How does a binder grip a helical surface where greasy leucine, methionine and phenylalanine side chains lie among glycines, alanines and polar groups? Burying nonpolar surface can pay, but a polar group stripped of water generally needs a new partner. Here that problem is posed by an ABM domain-containing protein from Gammaproteobacteria, and the binder is a nanobody. All structures and outcomes below are computed predictions, not laboratory measurements.

Target: MSFQLLVQFPVKPDQVDGFLQLLQGAKSRIAAAEGCEGVEVLHSTENPGKVVLSEIWQSKELHDAYAEKMRASGSMNAMAEFLAGAPESEFFEIS

Starting nanobody: QVQLQESGGGLVQAGGSLRLSCAASGNEEDLNLLGWYRQAPGKEREFVAAITLIGSAGYADSVKGRFTISRDNAKNTVYLQMNSLKPEDTAVYYCASILSGYWGQGTQVTVSS

Folding the sequences together gives this model.
């Protein structure tokens, strides 16, 4: 059973272009991770600061393994400096 | 693979300045987010600054207003201009390819009081 993860990033207004470019590189890395079945970067047409990373994973465990590597690398601290607030995320079952 | 080579560290008096350089090479996507971390003796490694390919920069609160990160994409080189240095800035400074998880070997910065 595959799971959909949506991660919503509230991006600082002056950082949106840089953050979108950053996420295109992250998209490639996530897509190559064990257990990832797809990833897309979404940018809201109505709220310029809202960016969503959409990921499909074989299991929550495989996603958690990838996320721990990113946490251990310090990547989240660096990304946080581009954001106006904490990201929000939720897993969904695909129906 | 990514290679990162820091230079420019040294000993400086409090209130002084240093400019660190990091020569980077690798796949273009690995060089998308470059930055600096530091580790003081007996402390955990901490984030200092990051810069995207198009020049958007983020800074840790402890260095805002004193440090400036920049990059020269023609040379694949990242710079950290450190002004108004304090003894608590003493650390080994590491260049990083942040999202890919590659690190340089580090350069020592020592700020004497």

Numbering runs sequentially along each chain, not by an antibody scheme. Every mutation is in the binder and is made on the running best, initially the starting nanobody.

Does Leu53Lys give this binder better predicted affinity than the running best has? No, about equal predicted affinity. In CDR2, Leu53 rests against the target's Gln21, whereas lysine only grazes it. Elsewhere, the binder's Ser100 gains a hydrogen bond to target Arg29. The loss and gain may offset each other, and the mutation is not kept.

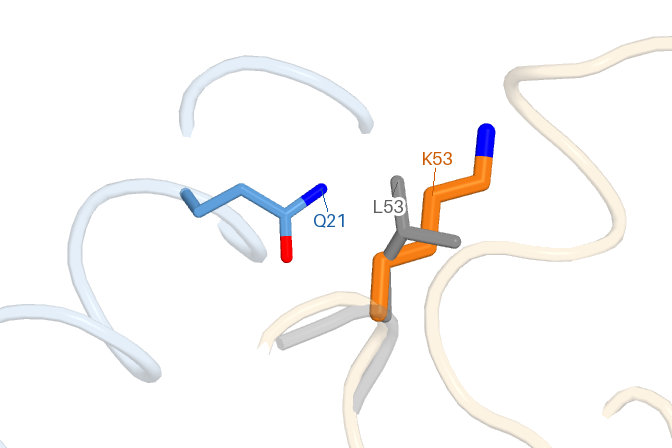
Leu53Lys beside target Gln21, with the old side chain gray, the new one orange and target residues blue. Dashes in these pictures mark polar contacts in a single prediction; some don't hold up in repeat predictions, and the text doesn't count them.

Does Glu29Asp/Asn32Ile render the binder less effective at its modelled binding? No, more effective, and this becomes the running best. Both positions are in CDR1. Binder residue 29 only brushes the target's Ser28 and Arg29 with either acid, but Ile32 packs against target Leu22, which asparagine hardly reached. The binder's Leu53 gains a backbone hydrogen bond to target Gln21, while its Leu99 leaves target Leu22 for Gly25 and a backbone bond to Arg29. The new nonpolar contact is a plausible cause, though neither mutation is tested alone.

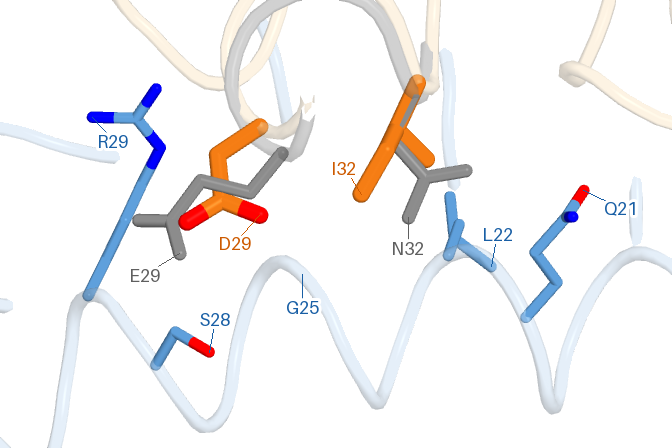
Glu29Asp/Asn32Ile with target Gln21, Leu22, Gly25, Ser28 and Arg29.

Is the Tyr59Phe/Ile98Leu variant predicted to bind less well than the running best? Yes, weaker binding is predicted. Either ring at CDR2 position 59 is marginal to the target's Glu81. In CDR3, Ile98 packs against target Ser75 and Ala78, and leucine exchanges that packing for a backbone hydrogen bond to Ser75. Isoleucine's branching may fit these small residues better, but the paired change leaves the cause open, and both mutations are dropped.

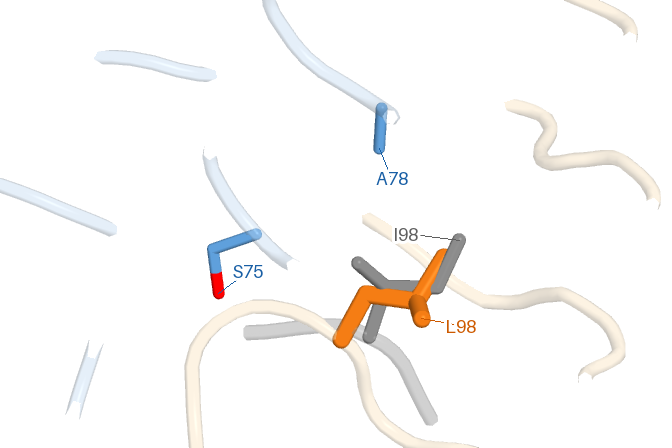
Ile98Leu with target Ser75 and Ala78.

Evaluate Asp30Gly: is it predicted to be a better binder, a worse binder, or equivalent? A worse binder, by the prediction. Asp30 in CDR1 forms a salt bridge with the target's Arg29, and glycine holds no steady contact. The binder's Ile32 also lets go of target Leu22, while Leu99 shifts its packing from target Arg29 to Leu22. Losing the charge pair, perhaps along with some loop rigidity, probably explains the cost, so Asp30 stays.

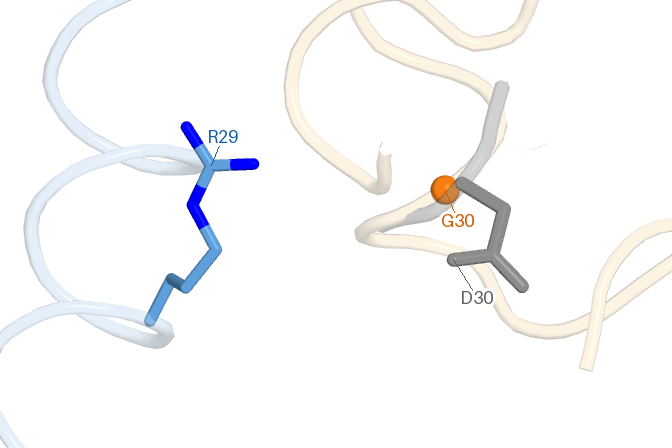
Asp30Gly beside target Arg29.

Is the nanobody expected to bind worse after Asp29Leu/Ser56Tyr? Yes, it is expected to bind worse, although both positions make more contact. The binder's Leu29 packs on target Ser28 and makes a backbone hydrogen bond to Arg29. In CDR2, where Ser56 scarcely met the target, tyrosine spreads over Asp14, Gln15, Asp17 and Gly18. However, binder Ile54 loses target Gly18, and Leu99 loses its packing on Arg29. Covering polar surface may not repay disturbing established contacts, and neither mutation is retained.

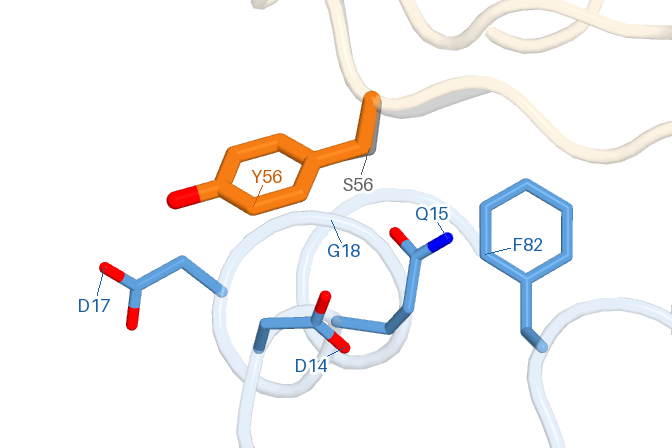
Ser56Tyr with target Asp14, Gln15, Asp17, Gly18 and Phe82.

Which word fits the Leu99Ile variant's predicted binding: stronger or weaker? Weaker. Leu99 in CDR3 lies against the target's Gly25 and Arg29, with a backbone hydrogen bond to the latter. Isoleucine keeps all this and adds target Leu22, while binder Ile98 gains a backbone bond to Ser75. These contacts do not explain the decline, and leucine remains.

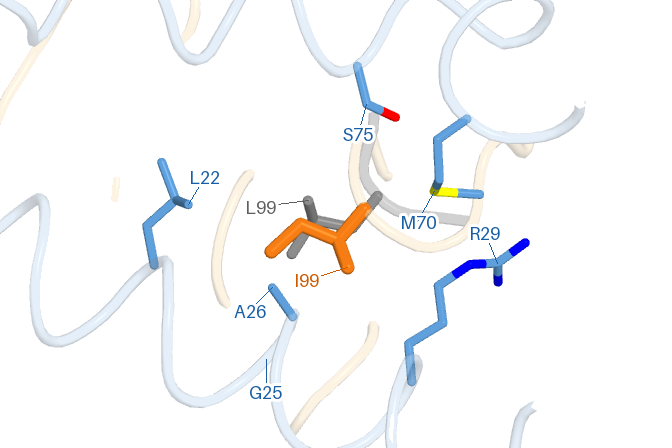
Leu99Ile with target Leu22, Gly25, Ala26, Arg29, Met70 and Ser75.

Does Leu99Tyr bring better computed affinity than the running best has? No, far poorer computed affinity, so it is discarded. Tyrosine preserves leucine's contacts, reaches the target's Leu22 and Ala26, and hydrogen-bonds to the Leu22 backbone. Meanwhile the binder's Ile32 comes off target Leu22, and its Leu33 comes off Phe82. This ring, in these surroundings, seems to make its contacts at the expense of CDR1.

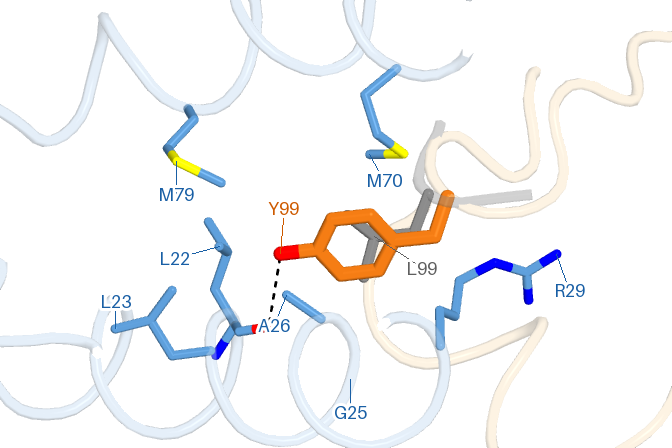
Leu99Tyr with target Leu22, Leu23, Gly25, Ala26, Arg29, Met70 and Met79.

Does Ser100Lys make the binder less effective in the prediction? Yes, less effective. Neither side chain at this CDR3 position does more than skim the target's Arg29, yet that arginine loses both its salt bridge to binder Asp30 and its packing with Leu99. A positive charge placed nearby may repel it or compete for the aspartate. Serine is retained.

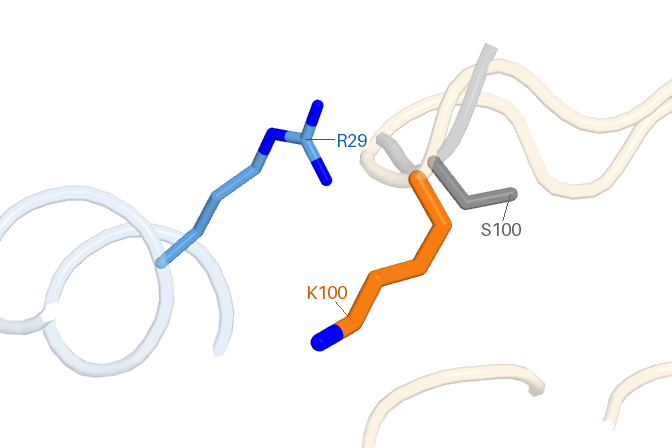
Ser100Lys beside target Arg29.

Is Leu33Trp/Leu99Gln expected to bind less well than the running best? Yes, weaker binding is expected. Leu33 in CDR1 sits against the target's Leu22 and Phe82, and tryptophan extends this to Ala78 and Met79. Gln99 keeps leucine's contacts with target Gly25 and Arg29. Binder Thr52 gains a hydrogen bond to target Gln21, but Ile32 loses Leu22. The tryptophan could be too bulky or the glutamine too polar; this round cannot separate them, and neither goes forward.

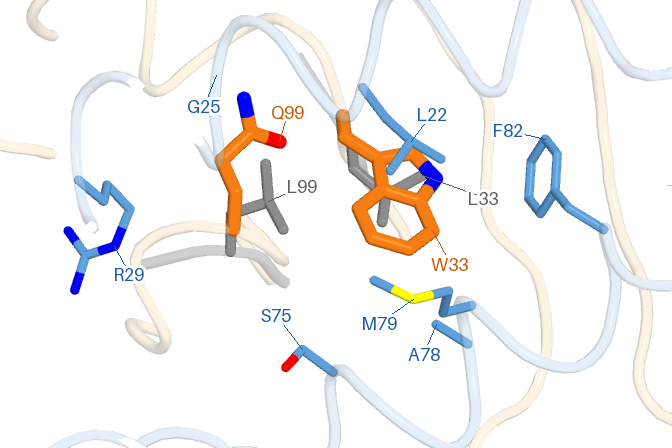
Leu33Trp/Leu99Gln with target Leu22, Gly25, Arg29, Ser75, Ala78, Met79 and Phe82.

How does Leu33Tyr rate as a predicted binder: better, worse, or equivalent? Far worse, and it is set aside. Leucine nestles against the target's Leu22 and Phe82, but the tyrosine variant yields no reliable bound arrangement, so its contacts cannot be read. One possibility is that this nonpolar patch offers the hydroxyl nothing to replace its water.

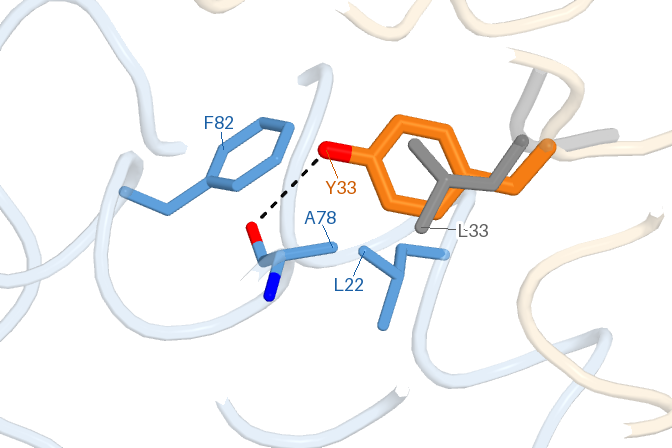
Leu33Tyr with target Leu22, Ala78 and Phe82.

Is the binder predicted to be worse after Ser56Thr? No, it is expected to bind about the same. Threonine's extra methyl turns glancing contacts with the target's Gln15, Gly18 and Phe82 into packing, while binder Leu99 stops packing on target Arg29. The exchange appears even, and the running best is unchanged.

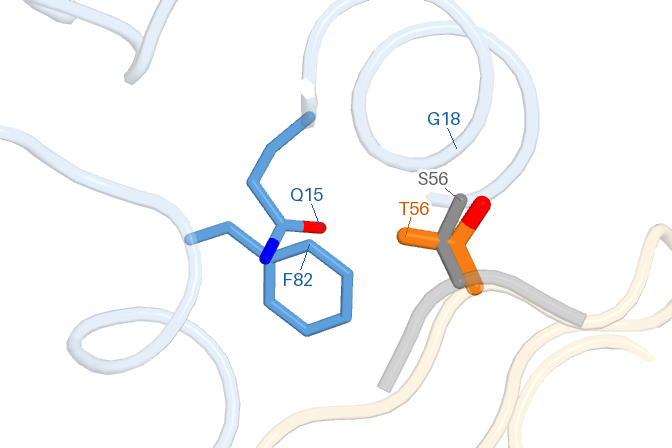
Ser56Thr with target Gln15, Gly18 and Phe82.

Pick the word for the Leu33Phe variant's modelled binding: stronger or weaker? Stronger, making it the running best. Phenylalanine keeps leucine's hold on the target's Leu22 and Phe82 and adds Ala78, so a purely hydrocarbon ring probably fills this patch more completely. Tyrosine differs only by its hydroxyl, which supports the inference that the polarity or added length of that group is unwelcome here.

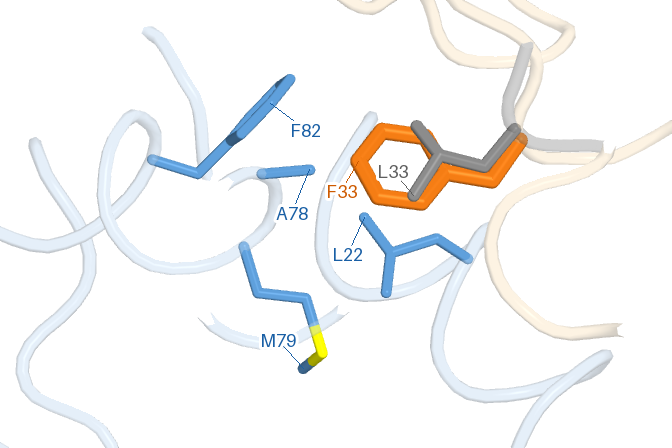
Leu33Phe with target Leu22, Ala78, Met79 and Phe82.

Does Gly101Asn improve the predicted affinity? No, it is about equal. Glycine in CDR3 hardly meets the target's Ser73, and asparagine leans against it without forming a hydrogen bond. Such contact between polar groups probably adds little, so glycine stays.

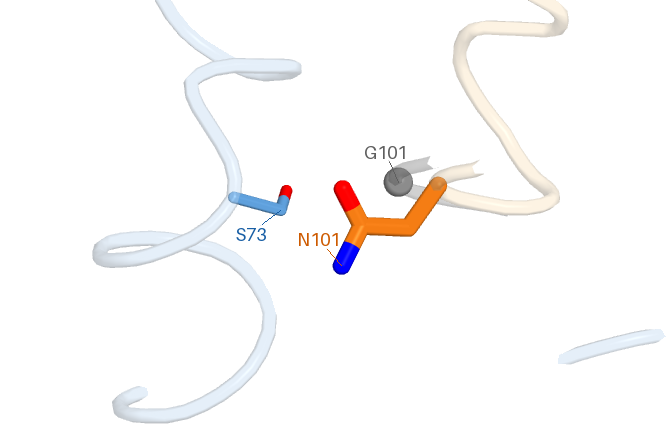
Gly101Asn beside target Ser73.

Does Asp29Gln leave the binder less effective at its computed binding? No; equally effective. In the running best, binder Asp29 now hydrogen-bonds to the target's Ser28, whereas glutamine only brushes Gln24, Gly25 and Ser28. The framework's Phe47 picks up target Asn77. The lost bond seems dispensable or compensated, but with no overall gain, aspartate remains.

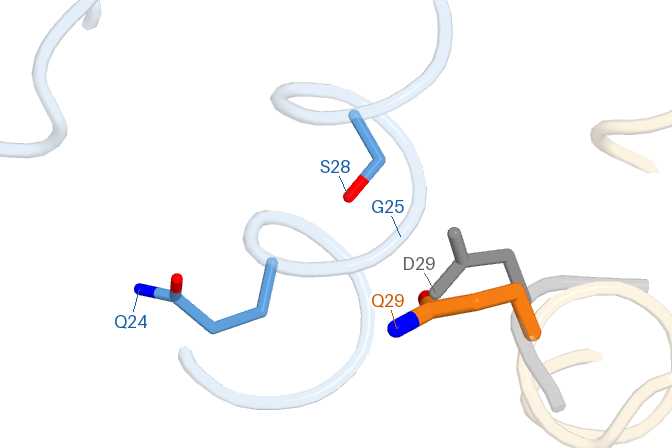
Asp29Gln with target Gln24, Gly25 and Ser28.

Is weaker binding predicted for Ile54Leu than for the running best? Yes, its predicted binding is weaker. Ile54 in CDR2 covers the target's Asp17, Gly18 and Gln21, with a backbone hydrogen bond to Gln21. Leucine keeps everything except Gly18. Glycine leaves a shallow hollow on a helix, and isoleucine, branching close to its own backbone, may fill it better. Ile54 is kept.

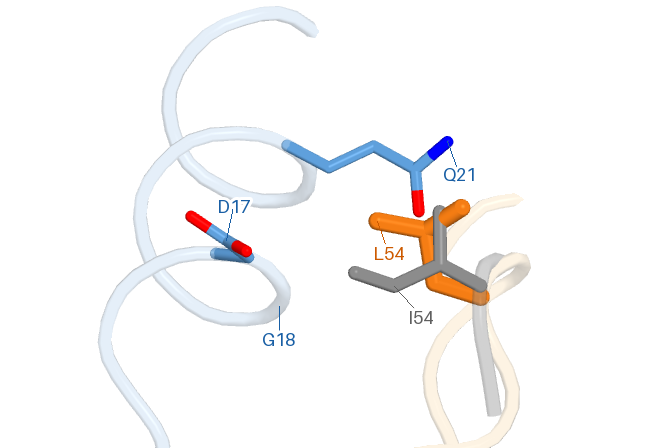
Ile54Leu with target Asp17, Gly18 and Gln21.

Evaluate Leu53Lys on the present running best: predicted better, worse, or equivalent? Better, and it is carried forward. Leucine's packing on the target's Gln21 gives way to a backbone hydrogen bond, and binder Thr52 also bonds to Gln21. Binder Phe47 gains target Asn77, Leu99 trades Gly25 for a backbone bond to Ser75, and Ile32 releases Leu22. Lysine forms no salt bridge, so the benefit may come from a resettled interface. The same mutation was neutral in the first round, showing how much an outcome can depend on the surrounding sequence.

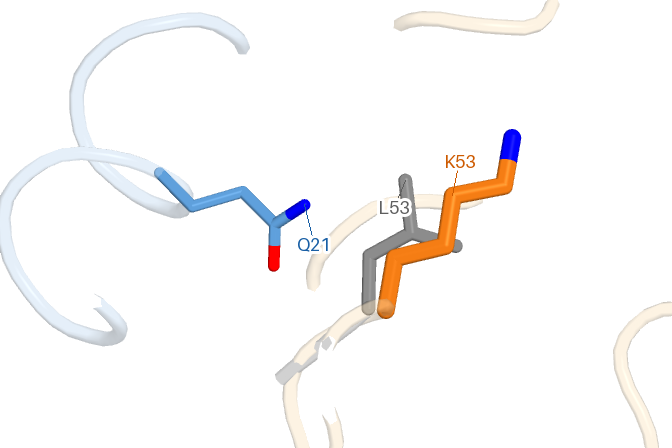
Leu53Lys beside target Gln21.

Is this a worse binder after Ala57Ser, according to the prediction? No, it binds about the same in the model. This CDR2 position hydrogen-bonds to the target's Gln15 through its backbone, which either residue can do. The added hydroxyl finds no evident role, and alanine stays.

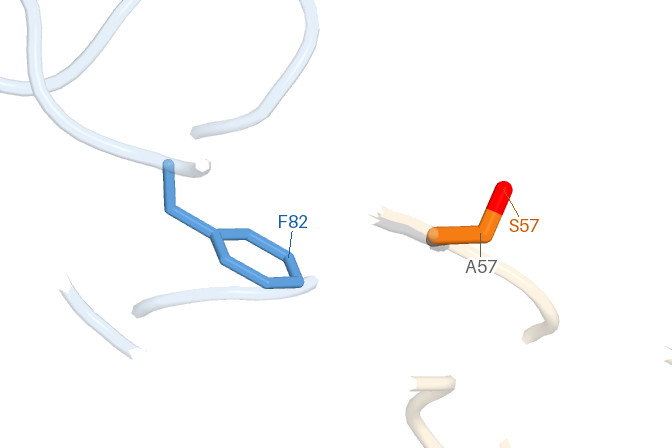
Ala57Ser with target Phe82.

Stronger or weaker: which describes the expected binding of Ile54Tyr/Leu99Phe? Weaker, by a wide margin. Tyr54 retains only packing on the target's Gln21, losing Asp17, Gly18 and the backbone hydrogen bond. Leu99 by now lies against target Ala26, Met70, Ser75 and Met79; phenylalanine gains Leu22 and Gly25 but gives up Met70 and the backbone bond to Ser75. Binder Ile32 and Lys53 also lose contacts with target Gln21, and Thr52 with Gly18. The CDR2 disruption recalls the sensitivity of position 54, but neither mutation can be blamed alone. Both are dropped.

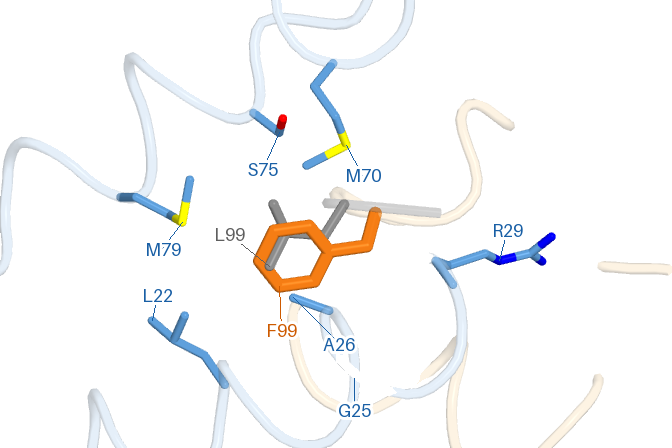
Leu99Phe with target Leu22, Gly25, Ala26, Arg29, Met70, Ser75 and Met79.

Does Leu99Trp give better predicted affinity than the running best has? Yes, better predicted affinity, and it is kept. Tryptophan holds leucine's packing on the target's Ala26, Met70, Ser75 and Met79 and adds Leu22, Gly25 and Met76. It exchanges the backbone bond to Ser75 for a hydrogen bond to the Leu22 backbone, presumably from its ring NH. Binder Phe33 also gains target Met79. Tyrosine bonded to that same backbone and fared badly, so the likelier advantage is that this ring spans both helical segments without displacing residue 33. Tyrosine was tested before Phe33 and Lys53 arrived, however, so context may also matter.

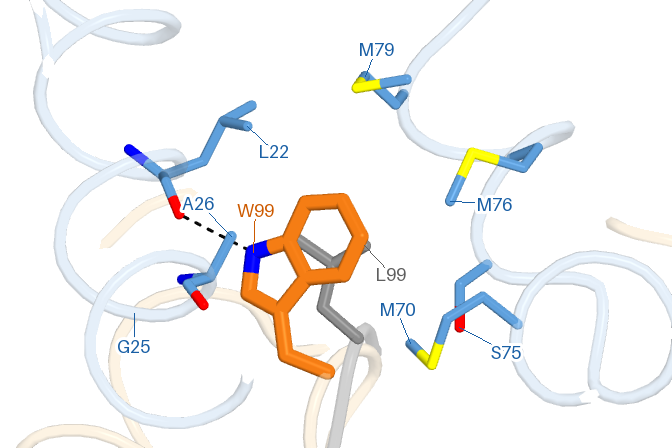
Leu99Trp with target Leu22, Gly25, Ala26, Met70, Ser75, Met76 and Met79.

This design is the best overall. It carries Glu29Asp/Asn32Ile/Leu33Phe/Leu53Lys/Leu99Trp, has a confidently modelled interface, and is predicted to bind far better than the starting nanobody.

Final nanobody: QVQLQESGGGLVQAGGSLRLSCAASGNEDDLIFLGWYRQAPGKEREFVAAITKIGSAGYADSVKGRFTISRDNAKNTVYLQMNSLKPEDTAVYYCASIWSGYWGQGTQVTVSS

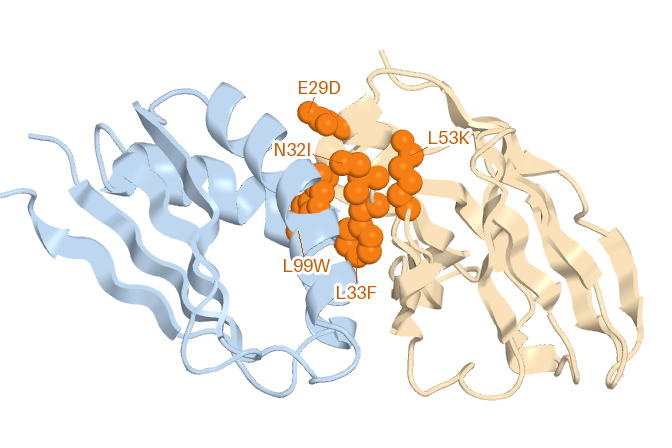
The final complex, with the target pale blue, the binder pale orange and side chains that differ from the start as orange spheres.

What, then, does this target want? The predictions favor a nonpolar core, with binder Phe33 against target Leu22, Ala78, Met79 and Phe82, and Trp99 reaching from the Leu22 helix to the methionines. Around it they favor branched isoleucines at binder position 54, over target Gly18, and probably at 32 and 98, which were changed only in pairs. They also favor an acid at binder position 30 facing target Arg29, and Lys53 once the CDR1 changes are present. The framework's Tyr37 and Phe47 support the interface at target Gly74, Asn77, Ala78 and Glu81, while binder positions 29, 56, 57 and 101 tolerate modest swaps.

The predictions discourage tyrosine at binder position 33 and, in the setting tested, at 99, as well as lysine near the salt bridge and casual exchanges of leucine and isoleucine. Added contact tends not to be favored when it dislodges a neighbor already well placed.